# Reshaping a minibinder against a DUF1653 protein

A bulky tryptophan, the first of two in a row along a strand, marked the binding site on this DUF1653 domain-containing protein from Marinospirillum. All structures and binding effects described here were computed, and however believable, none was measured.

Target: MTVNLNVTPPVDLPRGIYRHFKGAEYEVLRLAQHSETEEWLVVYRQCYSDGSWWVRPLSIFADTVEVAGEEVPRFEFQGAKPDKAMD

Starting minibinder: PSALERAYVEFLRARGYTVSAEEVDGRRILSIYRDGRLVRRRDMTARERAVRENDDAFADTDSDGKIVVLFFDDEGRPVVFTRSDDPNAQ

Each design changed the binder residues named in its heading and was compared with the parent sequence, the best one so far.

## Ala59 to Val and Ile67 to Val

Ala59, in strand 4, hydrogen-bonded backbone to backbone with target Ser35, while Ile67, in strand 5, lay against target Leu41 and Val55. Per the model, binding fell sharply, and no reliable pose emerged. Branching may have crowded the backbone pairing, or shortening Ile67 may have left a gap.

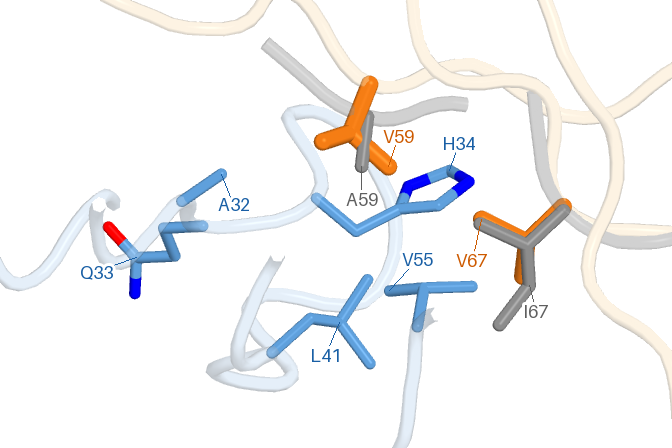
Ala59 to Val and Ile67 to Val near target His34, Leu41 and Val55, with old side chains gray, new ones orange and target residues blue. These views use one predicted model apiece and draw its polar contacts as dashes; the text goes by what most predictions agree on, which may be fewer bonds.

## Asp55 to Phe and Phe71 to Tyr

Loop residue Asp55 formed salt bridges with target Arg15 and Arg30. Phe71, in strand 5, touched target Arg30, Val43 and Trp53. When it came to this pair, predicted binding got worse and the pose became uncertain. Removing the charge that complemented the arginines was one plausible cause.

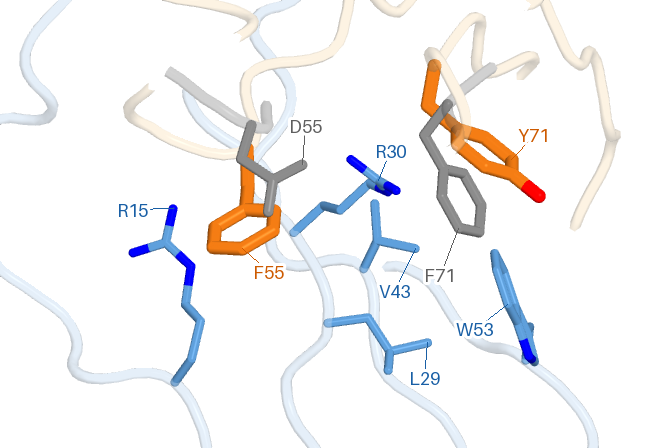
Asp55 to Phe and Phe71 to Tyr near target Arg15, Arg30 and Trp53.

## Asp60 to Glu and Asp86 to Asn

Asp60, in strand 4, hydrogen-bonded to target Ser35 but sat near acidic target Glu36. Loop residue Asp86 met target Tyr26 and Trp54. The computed outcome was a more stable complex, and this became the parent sequence. Glu60 only grazed the target, while Asn86 stayed against Trp54 and hydrogen-bonded to target Gln46. A neutral amide may have suited these aromatic surroundings, though either replacement could have helped.

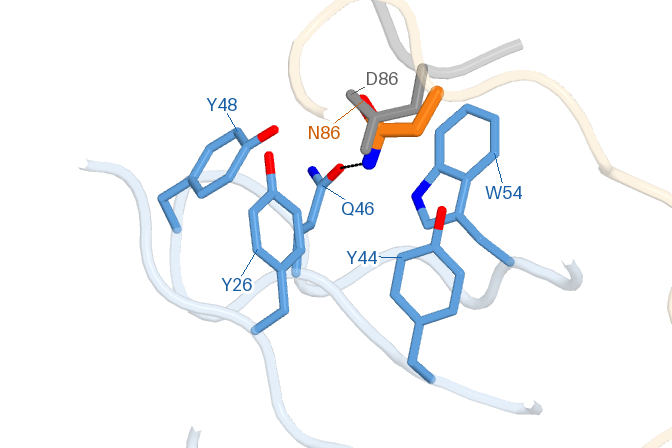
Asp86 to Asn near target Tyr26, Gln46 and Trp54.

## Phe71 to Ser and Ala89 to Arg

Phe71 covered target Val43 and Trp53. Ala89, in the terminal loop, nestled against target Tyr26 and Phe75, its backbone bonding to target His20 and Arg56. Modelled binding moved far downward, without a dependable pose. Arginine may have been too large for alanine's niche, but its effect was not separated from serine's.

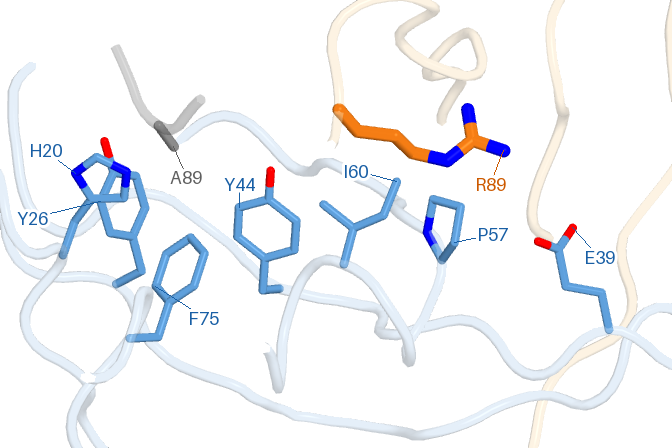
Ala89 to Arg, overlaid on the earlier pose, near target His20, Tyr26 and Phe75.

## Asp73 to Tyr and Phe81 to Met

Asp73, in strand 5, just brushed target Arg30. Phe81, in strand 6, spanned target Val43, Trp53, Trp54 and Val55. With these replacements, predicted binding got much worse and the binder could not be placed reliably. Methionine preserved hydrophobic character, so tyrosine's bulk was a reasonable suspect.

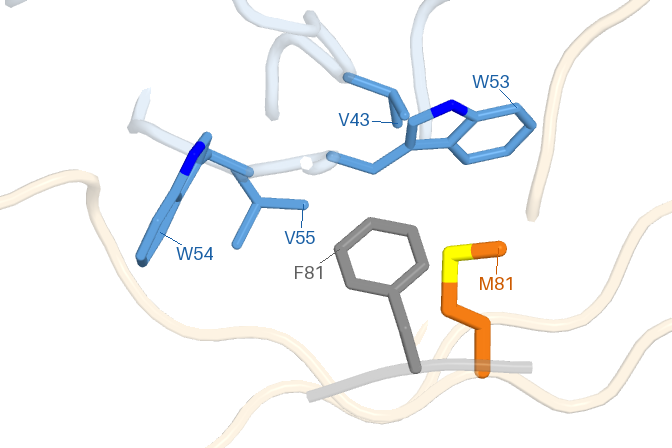
Phe81 to Met near target Val43, Trp53, Trp54 and Val55.

## Asp73 to Tyr and Asn86 to Asp

Asp73 lay at the fringe of target Arg30, and Asn86 contacted target Gln46 and Trp54. The predicted outcome was strong destabilization, again with no trustworthy pose. Since the starting binder had accommodated Asp86, suspicion fell on Tyr73, although it was never tested alone.

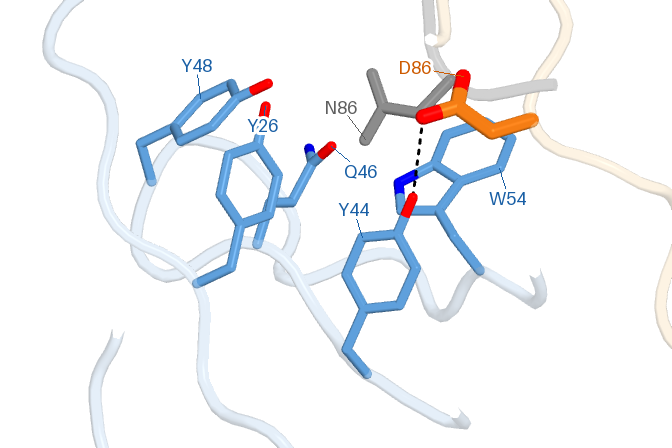
Asn86 to Asp near target Tyr26, Gln46 and Trp54.

## Ser63 to Leu and Ala89 to Ser

Loop residue Ser63 had no lasting target contact, while Ala89 sat against target Tyr26 and Phe75. Per the model, binding moved upward, giving a new parent sequence. Leu63 made no lasting contact either, Ser89 only skimmed target Arg56, and binder Pro87 settled against target Trp54. The terminal loop apparently shifted, but the contacts did not clearly explain the gain.

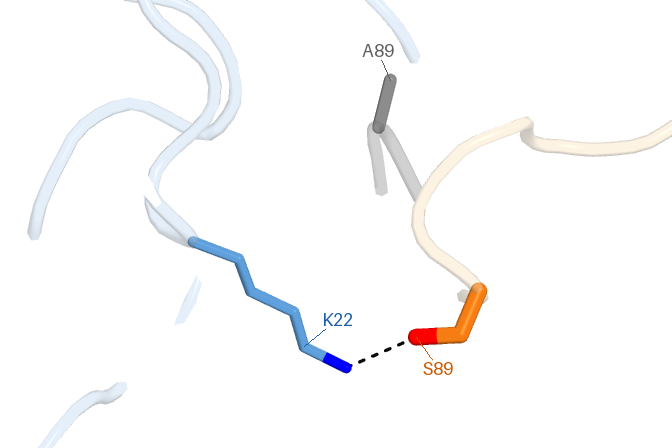
Ala89 to Ser near target Lys22, with the old binder overlaid on the new pose.

## Glu60 to Arg and Ser89 to Ala

Glu60 sat near the like charge of target Glu36, and Ser89 lightly touched target Arg56. Here, predicted binding got far worse. Yet Arg60 formed a salt bridge with Glu36, and Ala89 returned to target Tyr26 and Phe75. Binder Ile67 traded target Val55 for His34, perhaps signalling a disturbed fit. Attractive new contacts did not guarantee a better prediction.

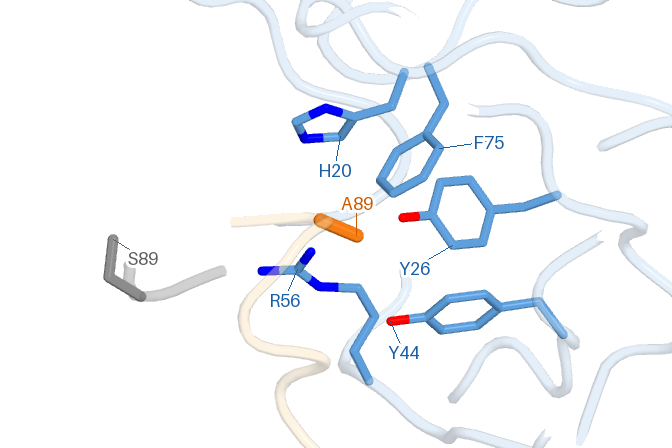
Ser89 to Ala near target His20, Tyr26 and Phe75, with the old binder overlaid on the new pose.

## Ala59 to Glu and Arg83 to Leu

Ala59 paired with the backbone of target Ser35, and Arg83, in strand 6, leaned on target Trp54. In the calculation, the pair greatly destabilized the complex and left its pose unresolved. Like valine, glutamate may have been too large at position 59, though losing arginine's contact with the tryptophan could also have mattered.

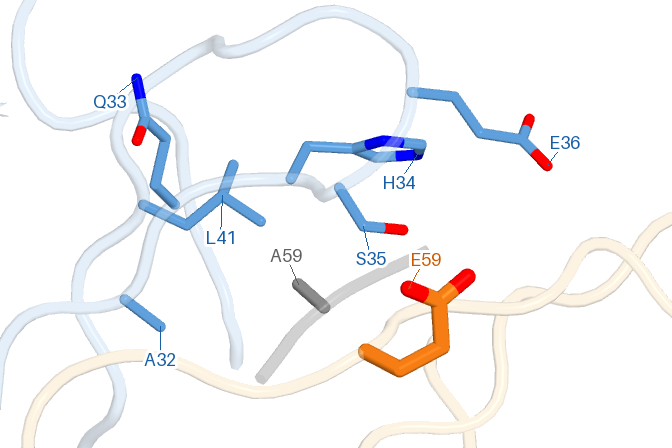
Ala59 to Glu near target His34, Ser35 and Glu36.

## Asn54 to Gln and Ser84 to Ala

Asn54, in helix 2, hydrogen-bonded to the backbone of target Leu5, and loop residue Ser84 grazed target Val55. Modelled binding moved neither clearly up nor down, so the parent sequence stayed. Gln54 merely brushed target Met1, and Ala84 still grazed Val55, suggesting that the lost bond contributed little.

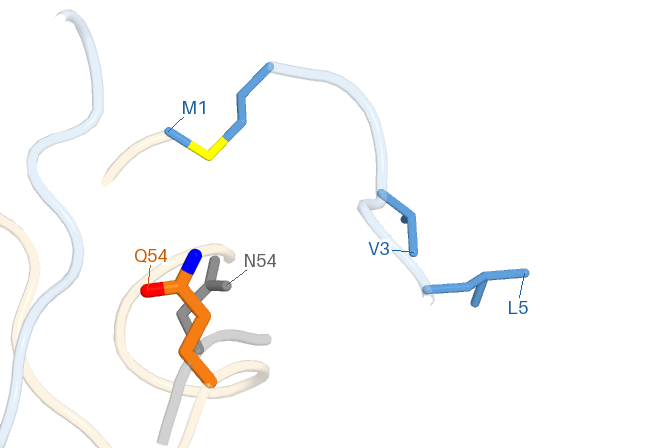
Asn54 to Gln near target Met1, Val3 and Leu5.

## Asp74 to Asn and Glu75 to Asp

Loop residue Asp74 formed a salt bridge with target Arg30 but also approached target Glu27. Binder Glu75 had no persistent contact. Predicted binding stayed about where it was, and neither replacement was kept. Asn74 hydrogen-bonded to Arg30 and touched target Leu29, while Asp75 remained unengaged. Removing the charge probably surrendered attraction and repulsion together.

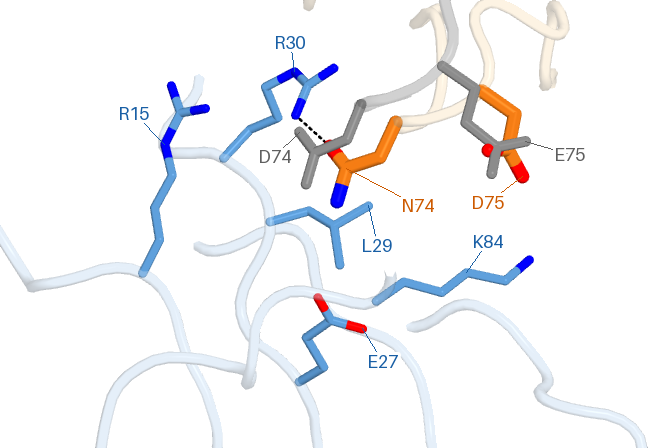
Asp74 to Asn and Glu75 to Asp near target Glu27, Leu29 and Arg30.

## Phe71 to Ala and Pro87 to Asp

Phe71 rested on target Arg30, Val43 and Trp53, and loop residue Pro87 on target Trp54. The computed outcome left the complex about as stable, and the parent sequence remained. Ala71 lost contact, while the backbones of binder Asp87 and Gln90 bonded to target Arg56. Either these bonds compensated or the ring mattered less than it appeared to.

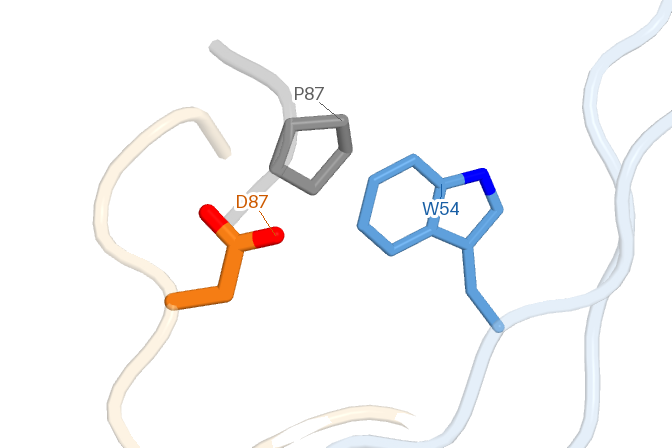
Pro87 to Asp near target Trp54, with the old binder overlaid on the new pose.

## Glu75 to Gln and Phe81 to Val

Glu75 made no regular contact, whereas Phe81 covered target Val43 and Trp53 through Val55. Per the model, binding hardly moved, and neither replacement was carried forward. Gln75 stayed unengaged, and Val81 kept all those partners except Val43. A smaller hydrophobic side chain seemed sufficient.

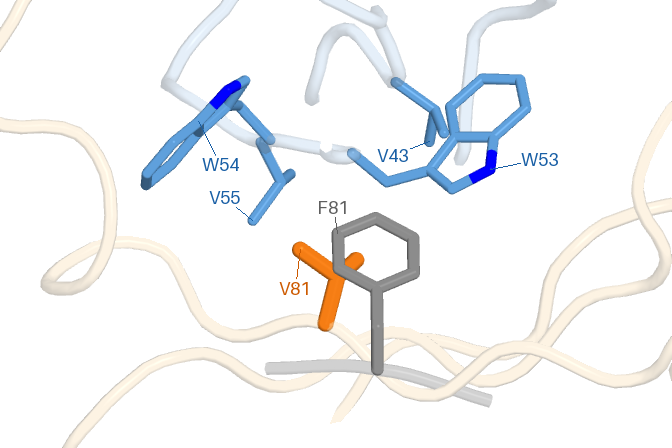
Phe81 to Val near target Val43, Trp53, Trp54 and Val55.

## Glu53 to Met and Asp85 to Ser

Glu53, in helix 2, skimmed target Val3, and loop residue Asp85 skimmed target Trp54. For this pair, expected binding stayed roughly level, leaving the parent sequence in place. Met53 reached target Leu5 and Ser85 lost contact, probably minor changes at the site's margins.

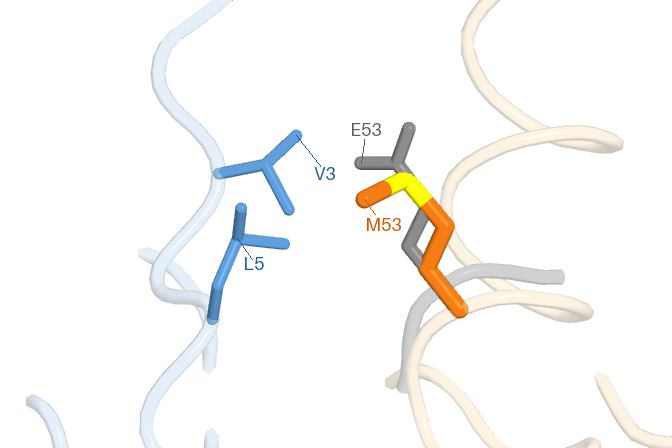
Glu53 to Met near target Val3 and Leu5.

## Asp56 to Gly and Pro87 to Arg

Loop residue Asp56 brushed target Arg30, and Pro87 lay against target Trp54. The replacements were predicted to stabilize the complex, and this design became the parent sequence. Gly56 remained marginal, but Arg87 formed a salt bridge with target Glu39. Binder Arg83 and Gln90 also gained hydrogen bonds to the target's Trp53 backbone and His20, respectively. The charge pairing plausibly helped, though glycine's share was unknown.

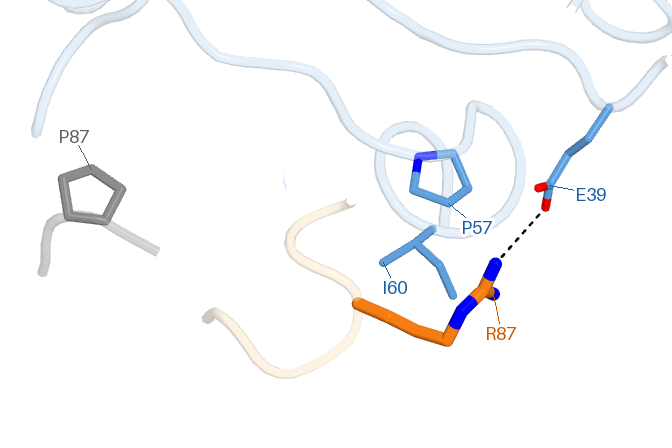
Pro87 to Arg near target Glu39, Pro57 and Ile60, with the old binder overlaid on the new pose.

## Glu60 to Asp and Phe81 to Arg

Glu60 neighboured target Glu36, while Phe81 covered the target's valines and tryptophans. Modelled binding dropped steeply. Asp60 still faced Glu36, Arg81 retained only target Trp53, and binder Thr61 lost its bonds to Glu36. Placing a charge on a hydrophobic patch was the likelier problem, although it was not isolated.

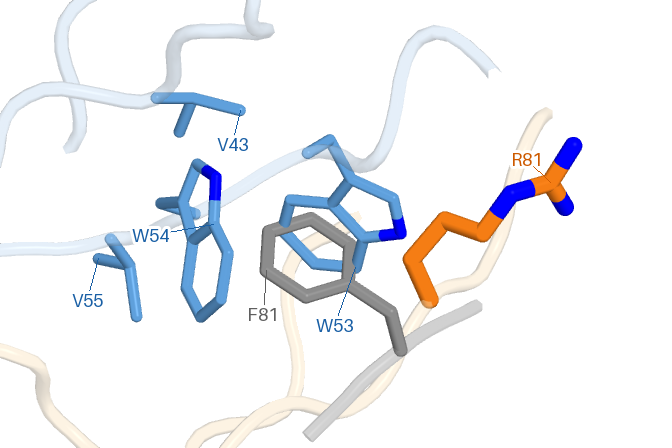
Phe81 to Arg near target Val43, Trp53, Trp54 and Val55.

## What the predictions favored

The best design carried Asp56 to Gly, Asp60 to Glu, Ser63 to Leu, Asp86 to Asn, Pro87 to Arg and Ala89 to Ser. Its predicted binding far exceeded that of the start, with a confidently modelled interface.

Final minibinder: PSALERAYVEFLRARGYTVSAEEVDGRRILSIYRDGRLVRRRDMTARERAVRENDGAFAETDLDGKIVVLFFDDEGRPVVFTRSDNRNSQ

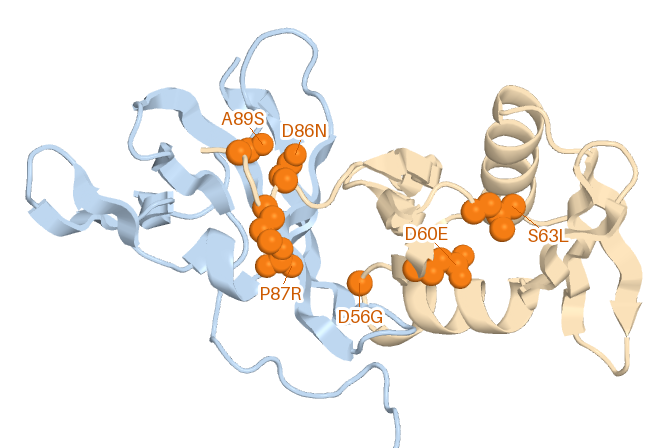
The final complex, with the target pale blue, the binder pale orange and side chains differing from the start as orange spheres.

The predictions favored hydrophobic binder residues at 67, 69, 79 and 81 over the target's Leu41, Val43 and Trp53 through Val55. Phe71 joined this patch but appeared replaceable in one pairing. Alongside it, small Ala59 paired with target Ser35, and Thr61 hydrogen-bonded to target His34 and Glu36.

Around the edge, the favored binder offered acidic Asp55 and Asp74 to target Arg15 and Arg30, and basic Arg87 to target Glu39. Arg83 and neutral Asn86 lay against target Trp54, while the terminal backbone bonded to target Arg56.

Because replacements came in pairs, the warnings were tentative. The predictions argued against larger side chains at binder position 59, phenylalanine at 55, tyrosine at 73, and arginine at 60, 81 or 89.